Q: The target is the yeast transcription factor Pcc1: MATSLPYTLNLSIPFESARQAEIACKTLSPDPILKVNELNVKYSHDSNTLTCAFSGVSDRVIRVAVSNVIDNIKTIIECMDEFDGKEDELFQ

The starting nanobody, numbered sequentially, is: QVQLVESGGGLVQPGRSLRLSCAASGYSGPFIRMAWYRQAPGKQRELVASIFSNGNPDYADSVKGRFTISRDNGKNTVYLQMNSLKPEDTAVYYCNVIYLDYWGQGTQVTVSS

Predicted structure:
Amino acid sequence: MATSLPYTLNLSIPFESARQAEIACKTLSPDPILKVNELNVKYSHDSNTLTCAFSGVSDRVIRVAVSNVIDNIKTIIECMDEFDGKEDELFQ
Amino acid sequence: QVQLVESGGGLVQPGRSLRLSCAASGYSGPFIRMAWYRQAPGKQRELVASIFSNGNPDYADSVKGRFTISRDNGKNTVYLQMNSLKPEDTAVYYCNVIYLDYWGQGTQVTVSS
């Protein structure tokens, strides 16, 4: 949660399994460090659900960020449909 | 098995450009998100740029406006165009498929007068 970023929005995306939600979370969260002056996006997963928490300086920044994240989630879902039942092959 | 081969590194003067390539093989499906990381001596490996299979790119603040990531239509190759290179860009550059824990040998980029 960013204290200097007053505009917020949360998305919750259900997946078919906890493994899928975990893979999506890892794919959206590049490794370790995130710092953005005007926008912060945090990804987490719990059970089958991916949560995307946005904090930003304005409504416009949030809208752009949400649109980009939704596009990325669509791409992830499309890939998971192609790999139906084979997700573990990607992480070995 | 997935294999990643980086190329295009070298020694260049500040202000010059380099284009890195990464060829990925051993996988029959689309890679969801491919990325360039770099690691300077004594520092942690850091994300430089990434690109989703739909072409959506993302950049570290330190390279935004100078570096451009792209991928070909076959989705087997990703590129990093590095313009206006600075000495602080000196590092070994690695390509990676995000969420796949496999790293090649990388390609050395050295920016020095």
């Amino acid at each position: 949660m960013a204290t200097s970023l007053p505009y917020t929005l949360n998305l919750s995306i259900p997946f078919e399994s906890a493994r899928q939600a975990e893979i999506a979370c890892k794919t959206l969260s590049p490794d370790p460090i995130l710092k953005v002056n005007e926008l912060n996006v945090k990804y987490s997963h719990d059970s089958n659900t991916l949560t995307c928490a946005f904090s930003g300086v304005s409504d416009r920044v949030i809208r752009v960020a949400v649109s980009n994240v939704i596009d990325n989630i669509k791409t992830i879902i499309e890939c998971m449909d192609e790999f139906d039942g084979k997700e573990d092959e990607l992480f070995q | 098995q997935v294999q990643l081969v980086e190329s295009g590194g070298g020694l260049v003067q500040p202000g010059r450009s380099l284009r890195l390539s990464c060829a990925a093989s051993g996988y029959s499906g689309p890679f969801i998100r491919m990325a360039w990381y770099r690691q300077a001596p004594g520092k942690q490996r850091e994300l430089v740029a990434s690109i989703f299979s739909n072409g959506n790119p993302d950049y570290a603040d330190s390279v935004k406006g100078r570096f451009t990531i792209s991928r070909d239509n076959g989705k087997n190759t990703v590129y990093l165009q590095m313009n206006s290179l600075k000495p602080e860009d000196t590092a070994v550059y690695y390509c990676n498929v995000i969420y796949l824990d496999y790293w090649g040998q990388g390609t050395q980029v050295t920016v020095s007068s």

A: All structures and outcomes here are computed predictions, not measurements.

Q: In CDR1, the binder's Arg33 rests on target Thr27 and hydrogen-bonds to the backbone of Thr27 and Leu28. Is Arg33Tyr predicted to bind better than the starting design?

A: No, far worse. No reliable pose emerges. Tyrosine probably cannot reproduce arginine's flexible reach to those backbone carbonyls.

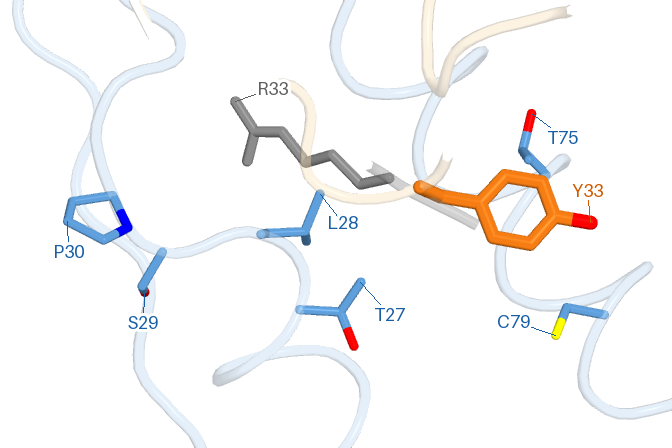
Arg33Tyr near Thr27 and Leu28, with the old side chain gray, the new one orange and target residues blue. Only one of the repeated predictions is pictured each time, with dashes for its possible hydrogen bonds; some don't hold up in repeat predictions, and the text doesn't count them.

Q: The binder's Phe52, in CDR2, contacts target Asn72 and Ile76; its Tyr99, in CDR3, contacts Thr27, Leu90 and Phe91. Would predicted binding suffer with Phe52Leu/Tyr99Ile?

A: Yes, severely, and the model finds no settled arrangement. Both rings give way to smaller side chains, so either could be responsible.

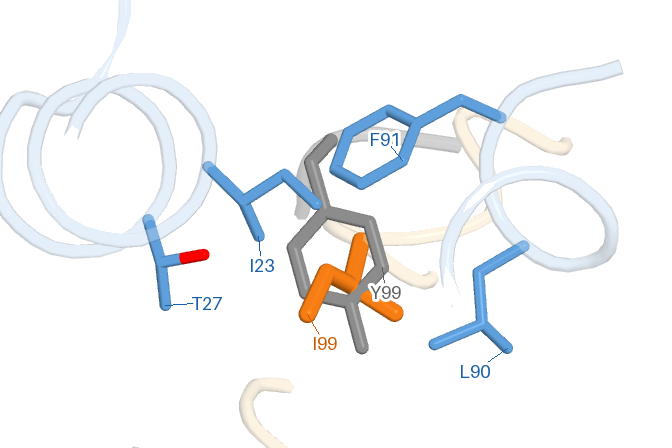
Tyr99Ile near target Thr27, Leu90 and Phe91, overlaid on the earlier pose.

Q: Does Arg33Trp/Phe52Leu, replacing the backbone-bonding arginine and the ring on target Ile76, give a stronger predicted partner?

A: No, a much weaker one, with uncertain placement. Lost hydrogen bonds and reduced packing are both plausible causes.

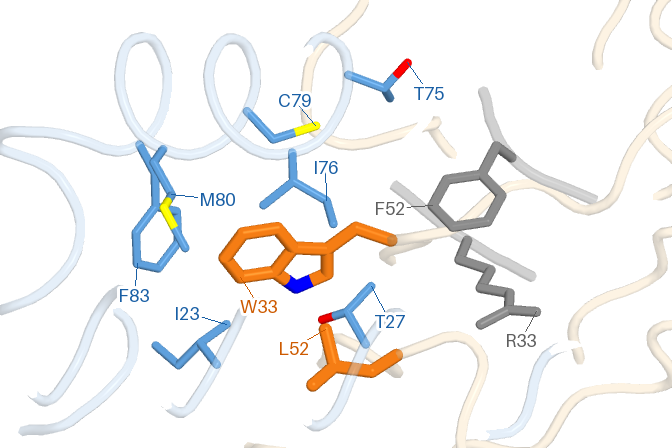
Arg33Trp/Phe52Leu near target Thr27, Ile76 and Cys79.

Q: Will Phe52Val alone, at the contact with target Asn72 and Ile76, strengthen modelled engagement?

A: No, it weakens greatly, leaving no dependable pose. Valine is hydrophobic too, but probably too short to reach across this helical surface.

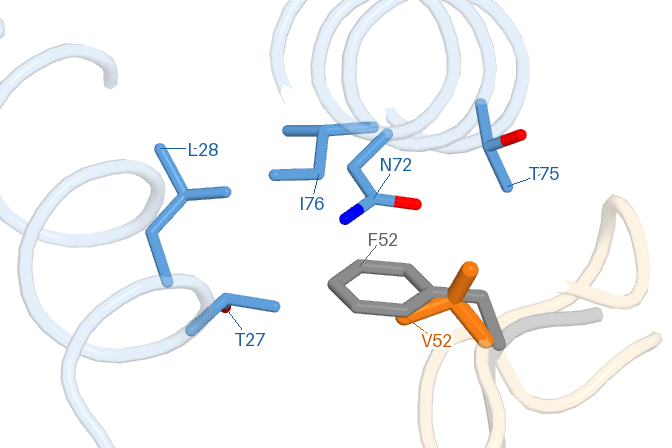
Phe52Val near target Asn72 and Ile76, overlaid on the earlier pose.

Q: The binder's Ile98, in CDR3, lies against target Thr27. Does Ile98Arg gain or lose predicted affinity?

A: It loses affinity, and its position is unresolved. A long, charged side chain may fit poorly at this compact contact.

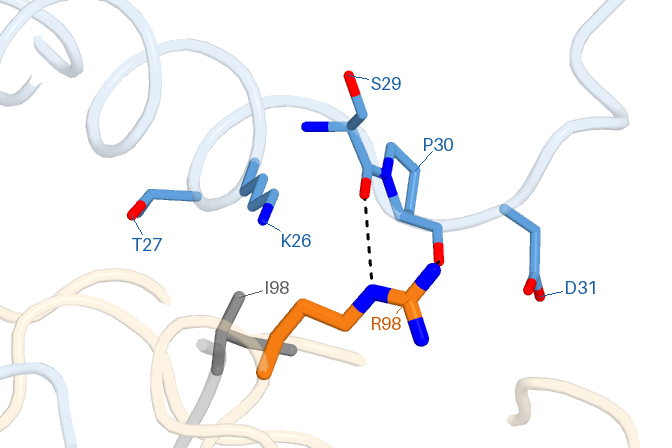
Ile98Arg near target Lys26, Thr27 and Pro30.

Q: The binder's Asn54 hydrogen-bonds to target Thr75, and Tyr99 touches Thr27, Leu90 and Phe91. What is the computed effect of Asn54Leu/Tyr99Trp?

A: Unfavourable: binding suffers, with no trustworthy pose. Leucine cannot make that hydrogen bond, but the two mutations' effects cannot be separated.

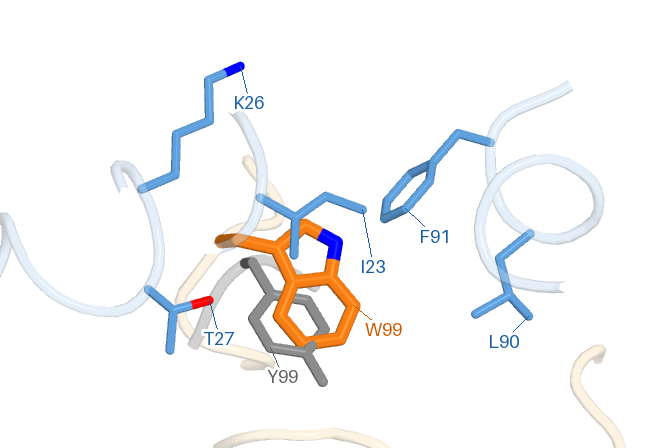
Tyr99Trp near target Thr27, Leu90 and Phe91.

Q: Is Asn54Tyr/Tyr99Leu, altering the same Thr75 bond and Phe91 contact, predicted to beat the incumbent?

A: No, it is far poorer and has no clear placement. Crowding at 54 or lost aromatic surface at 99 could explain it. The starting design remains the incumbent.

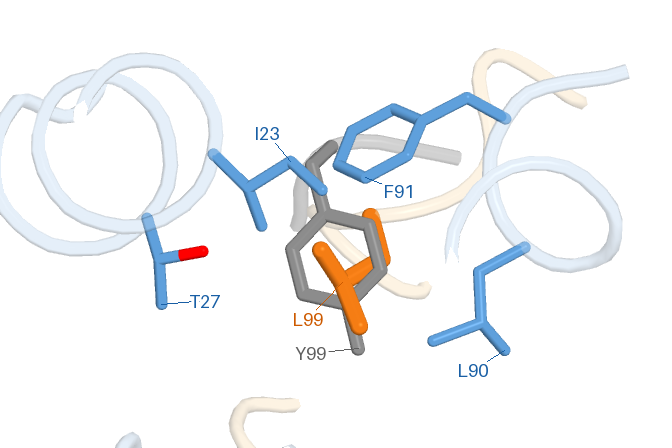
Tyr99Leu near target Leu90 and Phe91, overlaid on the earlier pose.

Q: The binder's Ile32 touches target Thr27, Ile76 and Cys79, while Ile98 touches Thr27. Would Ile32Ala/Ile98Val hurt predicted binding?

A: No, it improves, making this the incumbent. Ala32 keeps Ile76 and Cys79, and Val98 contacts Thr27 and Pro30. The binder's Val2 gains Leu90 and Phe91, and its Phe31 gains Phe91, though Tyr99 loses that contact. Less bulk may let the binder settle differently, but neither mutation can be credited alone.

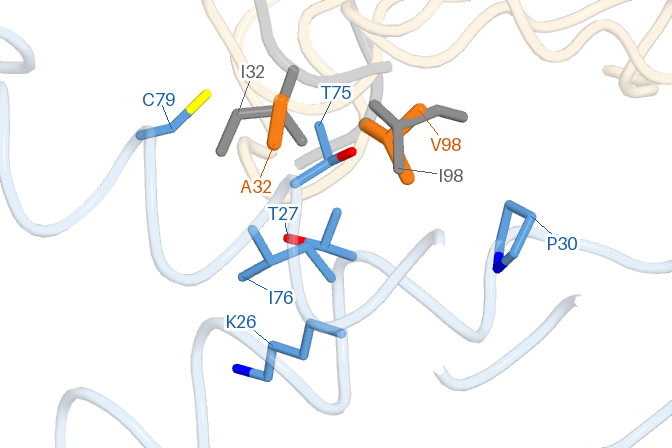
Ile32Ala/Ile98Val near target Thr27, Pro30, Ile76 and Cys79.

Q: The binder's Arg33 now also touches target Pro30, keeping its backbone bonds, and Phe52 still meets Asn72 and Ile76. Does Arg33Tyr/Phe52Ile make a stronger predicted partner?

A: No, a far weaker one, without a credible pose. This echoes the earlier losses from replacing the arginine or shrinking the ring.

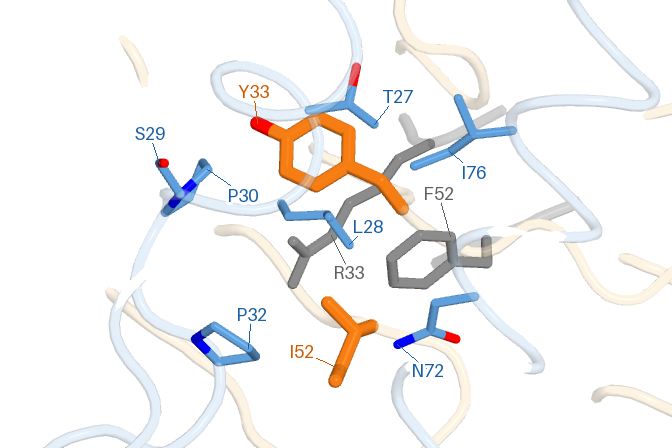
Arg33Tyr/Phe52Ile near target Thr27, Pro30, Asn72 and Ile76.

Q: The binder's Ala32 sits against target Ile76 and Cys79, and Phe52 against Asn72 and Ile76. Will Ala32Lys/Phe52Tyr engage more strongly in the model?

A: No, much less strongly, and its placement is doubtful. Lysine may force bulk and charge into a tight nonpolar spot, though tyrosine's hydroxyl could also contribute.

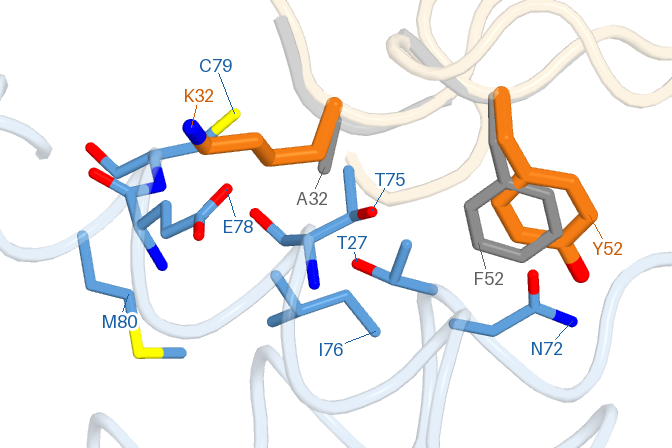
Ala32Lys/Phe52Tyr near target Asn72, Ile76 and Cys79, overlaid on the earlier pose.

Q: Does Phe52Trp/Tyr102Lys gain or lose predicted affinity? The binder's Phe52 contacts target Asn72 and Ile76, while Tyr102, in CDR3, has no consistent contact.

A: It gains, and becomes the incumbent. Trp52 spans Thr27, Leu28, Asn72, Thr75 and Ile76, while Lys102 makes no lasting contact. The binder's Arg33 trades its Leu28 backbone bond for one to Pro30, Leu47 meets target Pro32, and Tyr99 regains Phe91. The bonds from binder Asn54 and Asn56 to Thr75 and Asn72 disappear. A broader ring bridging two helices is a plausible explanation, although tryptophan's effect is not isolated.

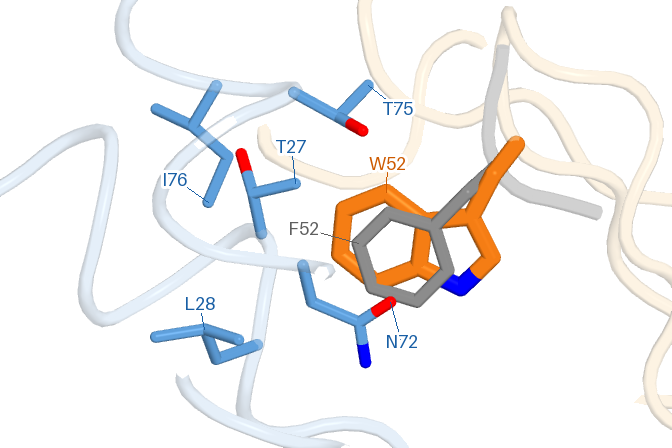
Phe52Trp near target Thr27, Leu28, Asn72, Thr75 and Ile76.

Q: The binder's Tyr99 now lies against target Ile23, Lys26 and Phe91. What is the computed effect of Tyr99Trp alone?

A: Favourable: binding improves, and this variant takes over as incumbent. Trp99 keeps those contacts and adds Glu87. The binder's Gln1 and Lys102 gain hydrogen bonds to the backbone of target Gln92 and Phe91, respectively. The larger ring probably helps secure the target's C-terminal end. The earlier loss with this mutation may reflect the accompanying Asn54Leu or the different background.

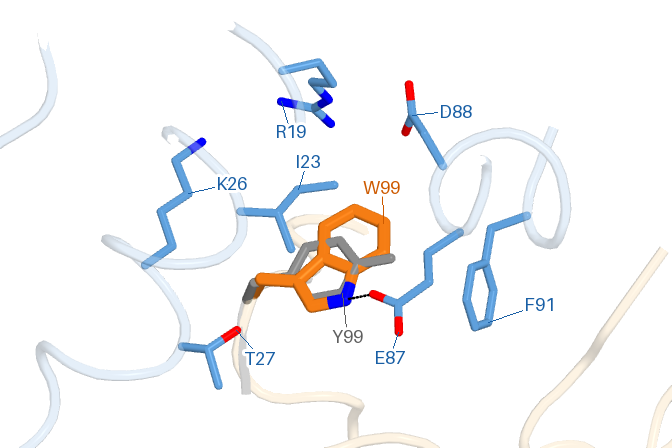
Tyr99Trp near target Ile23, Lys26, Glu87 and Phe91.

Q: The binder's Trp52 stretches from target Thr27 and Leu28 to Asn72, Thr75 and Ile76. Is Trp52Ser a better binder in the predictions?

A: No, a far poorer one, lacking a convincing pose. Small, polar serine presumably leaves that surface uncovered, consistent with the loss from valine here.

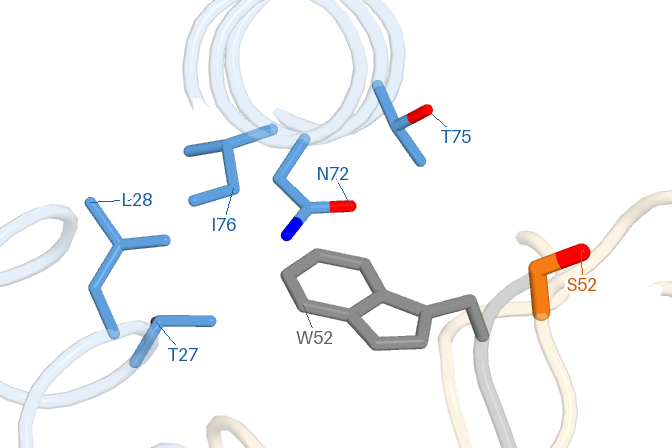
Trp52Ser near target Leu28, Asn72 and Ile76.

Q: The binder's Ser28 has no regular target contact, and Ser53 only grazes Thr75 and Cys79. Would Ser28Thr/Ser53Val weaken predicted binding?

A: No, it holds about steady, and the incumbent stays. Thr28 makes no sustained contact and Val53 just brushes Thr75, so both seem peripheral.

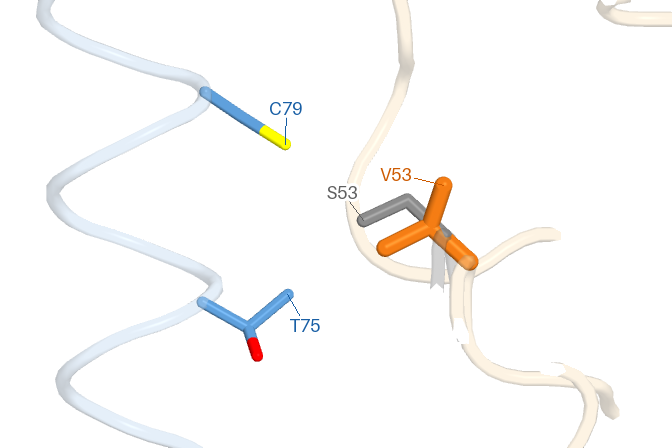
Ser53Val near target Thr75 and Cys79.

Q: The binder's Asp58 contacts target Pro32, and Trp99 contacts Ile23, Lys26, Glu87 and Phe91. Does Asp58Tyr/Trp99Thr give a stronger predicted partner?

A: No, a much weaker one. Tyr58 keeps Pro32, but Thr99 only skims Ile23 and Thr27. Although binder Leu100 gains Leu90, Gln1 loses its bond to Gln92, and Val2 loses both its packing and its backbone bond with Leu90. That points toward the missing ring, without clearing Asp58Tyr.

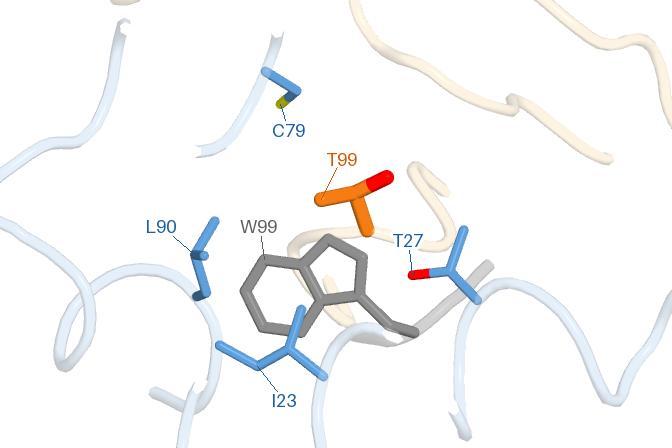
Trp99Thr near target Ile23, Thr27 and Leu90, with the earlier binder overlaid on the new pose.

Q: Will Ser53Val alone, where serine lightly touches target Thr75 and Cys79, strengthen modelled engagement?

A: No, it is about equal, so the incumbent is kept. Valine's contact with both is just as marginal, and binder Trp52 loses Thr75. Added hydrophobicity seems to buy little at this edge.

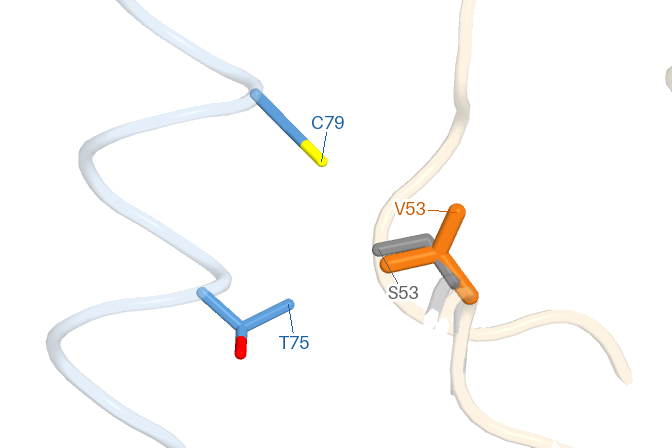
Ser53Val beside target Thr75 and Cys79.

Q: With binder Asp58 on target Pro32, and Trp99 against Ile23, Lys26, Glu87 and Phe91, does Asp58Arg/Trp99Leu gain or lose predicted affinity?

A: It loses heavily, and no firm pose emerges. Leucine probably covers too little of tryptophan's site, though the charge reversal at 58 may also matter.

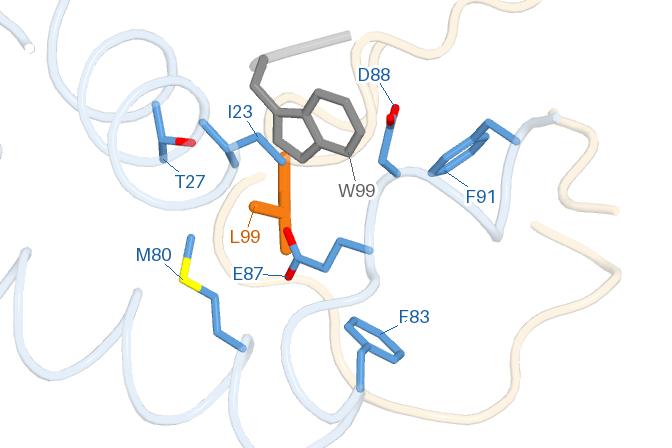
Trp99Leu near target Ile23, Glu87 and Phe91, overlaid on the earlier pose.

Q: Which design is best overall?

A: The one carrying Ile32Ala/Phe52Trp/Ile98Val/Tyr99Trp/Tyr102Lys. It is predicted to bind far better than the start, with a confidently modelled interface: QVQLVESGGGLVQPGRSLRLSCAASGYSGPFARMAWYRQAPGKQRELVASIWSNGNPDYADSVKGRFTISRDNGKNTVYLQMNSLKPEDTAVYYCNVVWLDKWGQGTQVTVSS

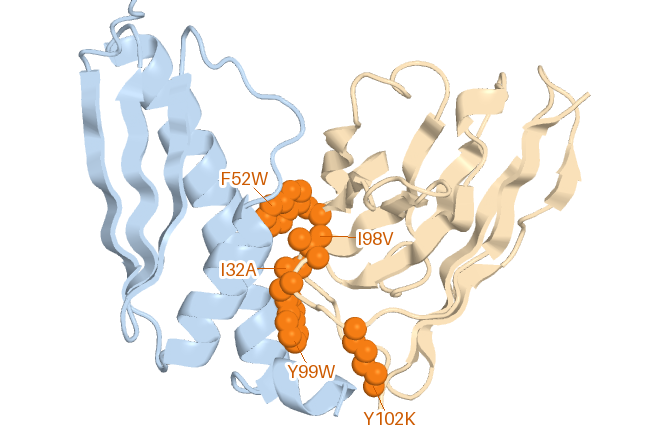
The final complex, with the target pale blue, the binder pale orange and side chains that differ from the start as orange spheres.

Q: What does this target want from a binder?

A: The predictions favor two broad aromatic anchors: Trp52 across the target helices bearing Thr27 and Ile76, and Trp99 among target Ile23, Lys26, Glu87 and Phe91. They also favor Arg33, which bonds to the backbone of target Thr27 and Pro30, and compact nonpolar residues at binder positions 32 and 98, where alanine and valine help as a pair.

The target's C-terminal end supplies further grip. Its Phe83, Leu90 and Phe91 meet a hydrophobic patch including binder Val2, Tyr27, Phe31 and Leu100, while binder Gln1, Val2 and Lys102 hydrogen-bond to the backbone there.

The predictions argue against shrinking either anchor, putting an aromatic at 33, or placing long, charged side chains at 32 or 98, although some of that evidence comes from paired mutations. The modest changes tried at binder positions 28 and 53 make little predicted difference.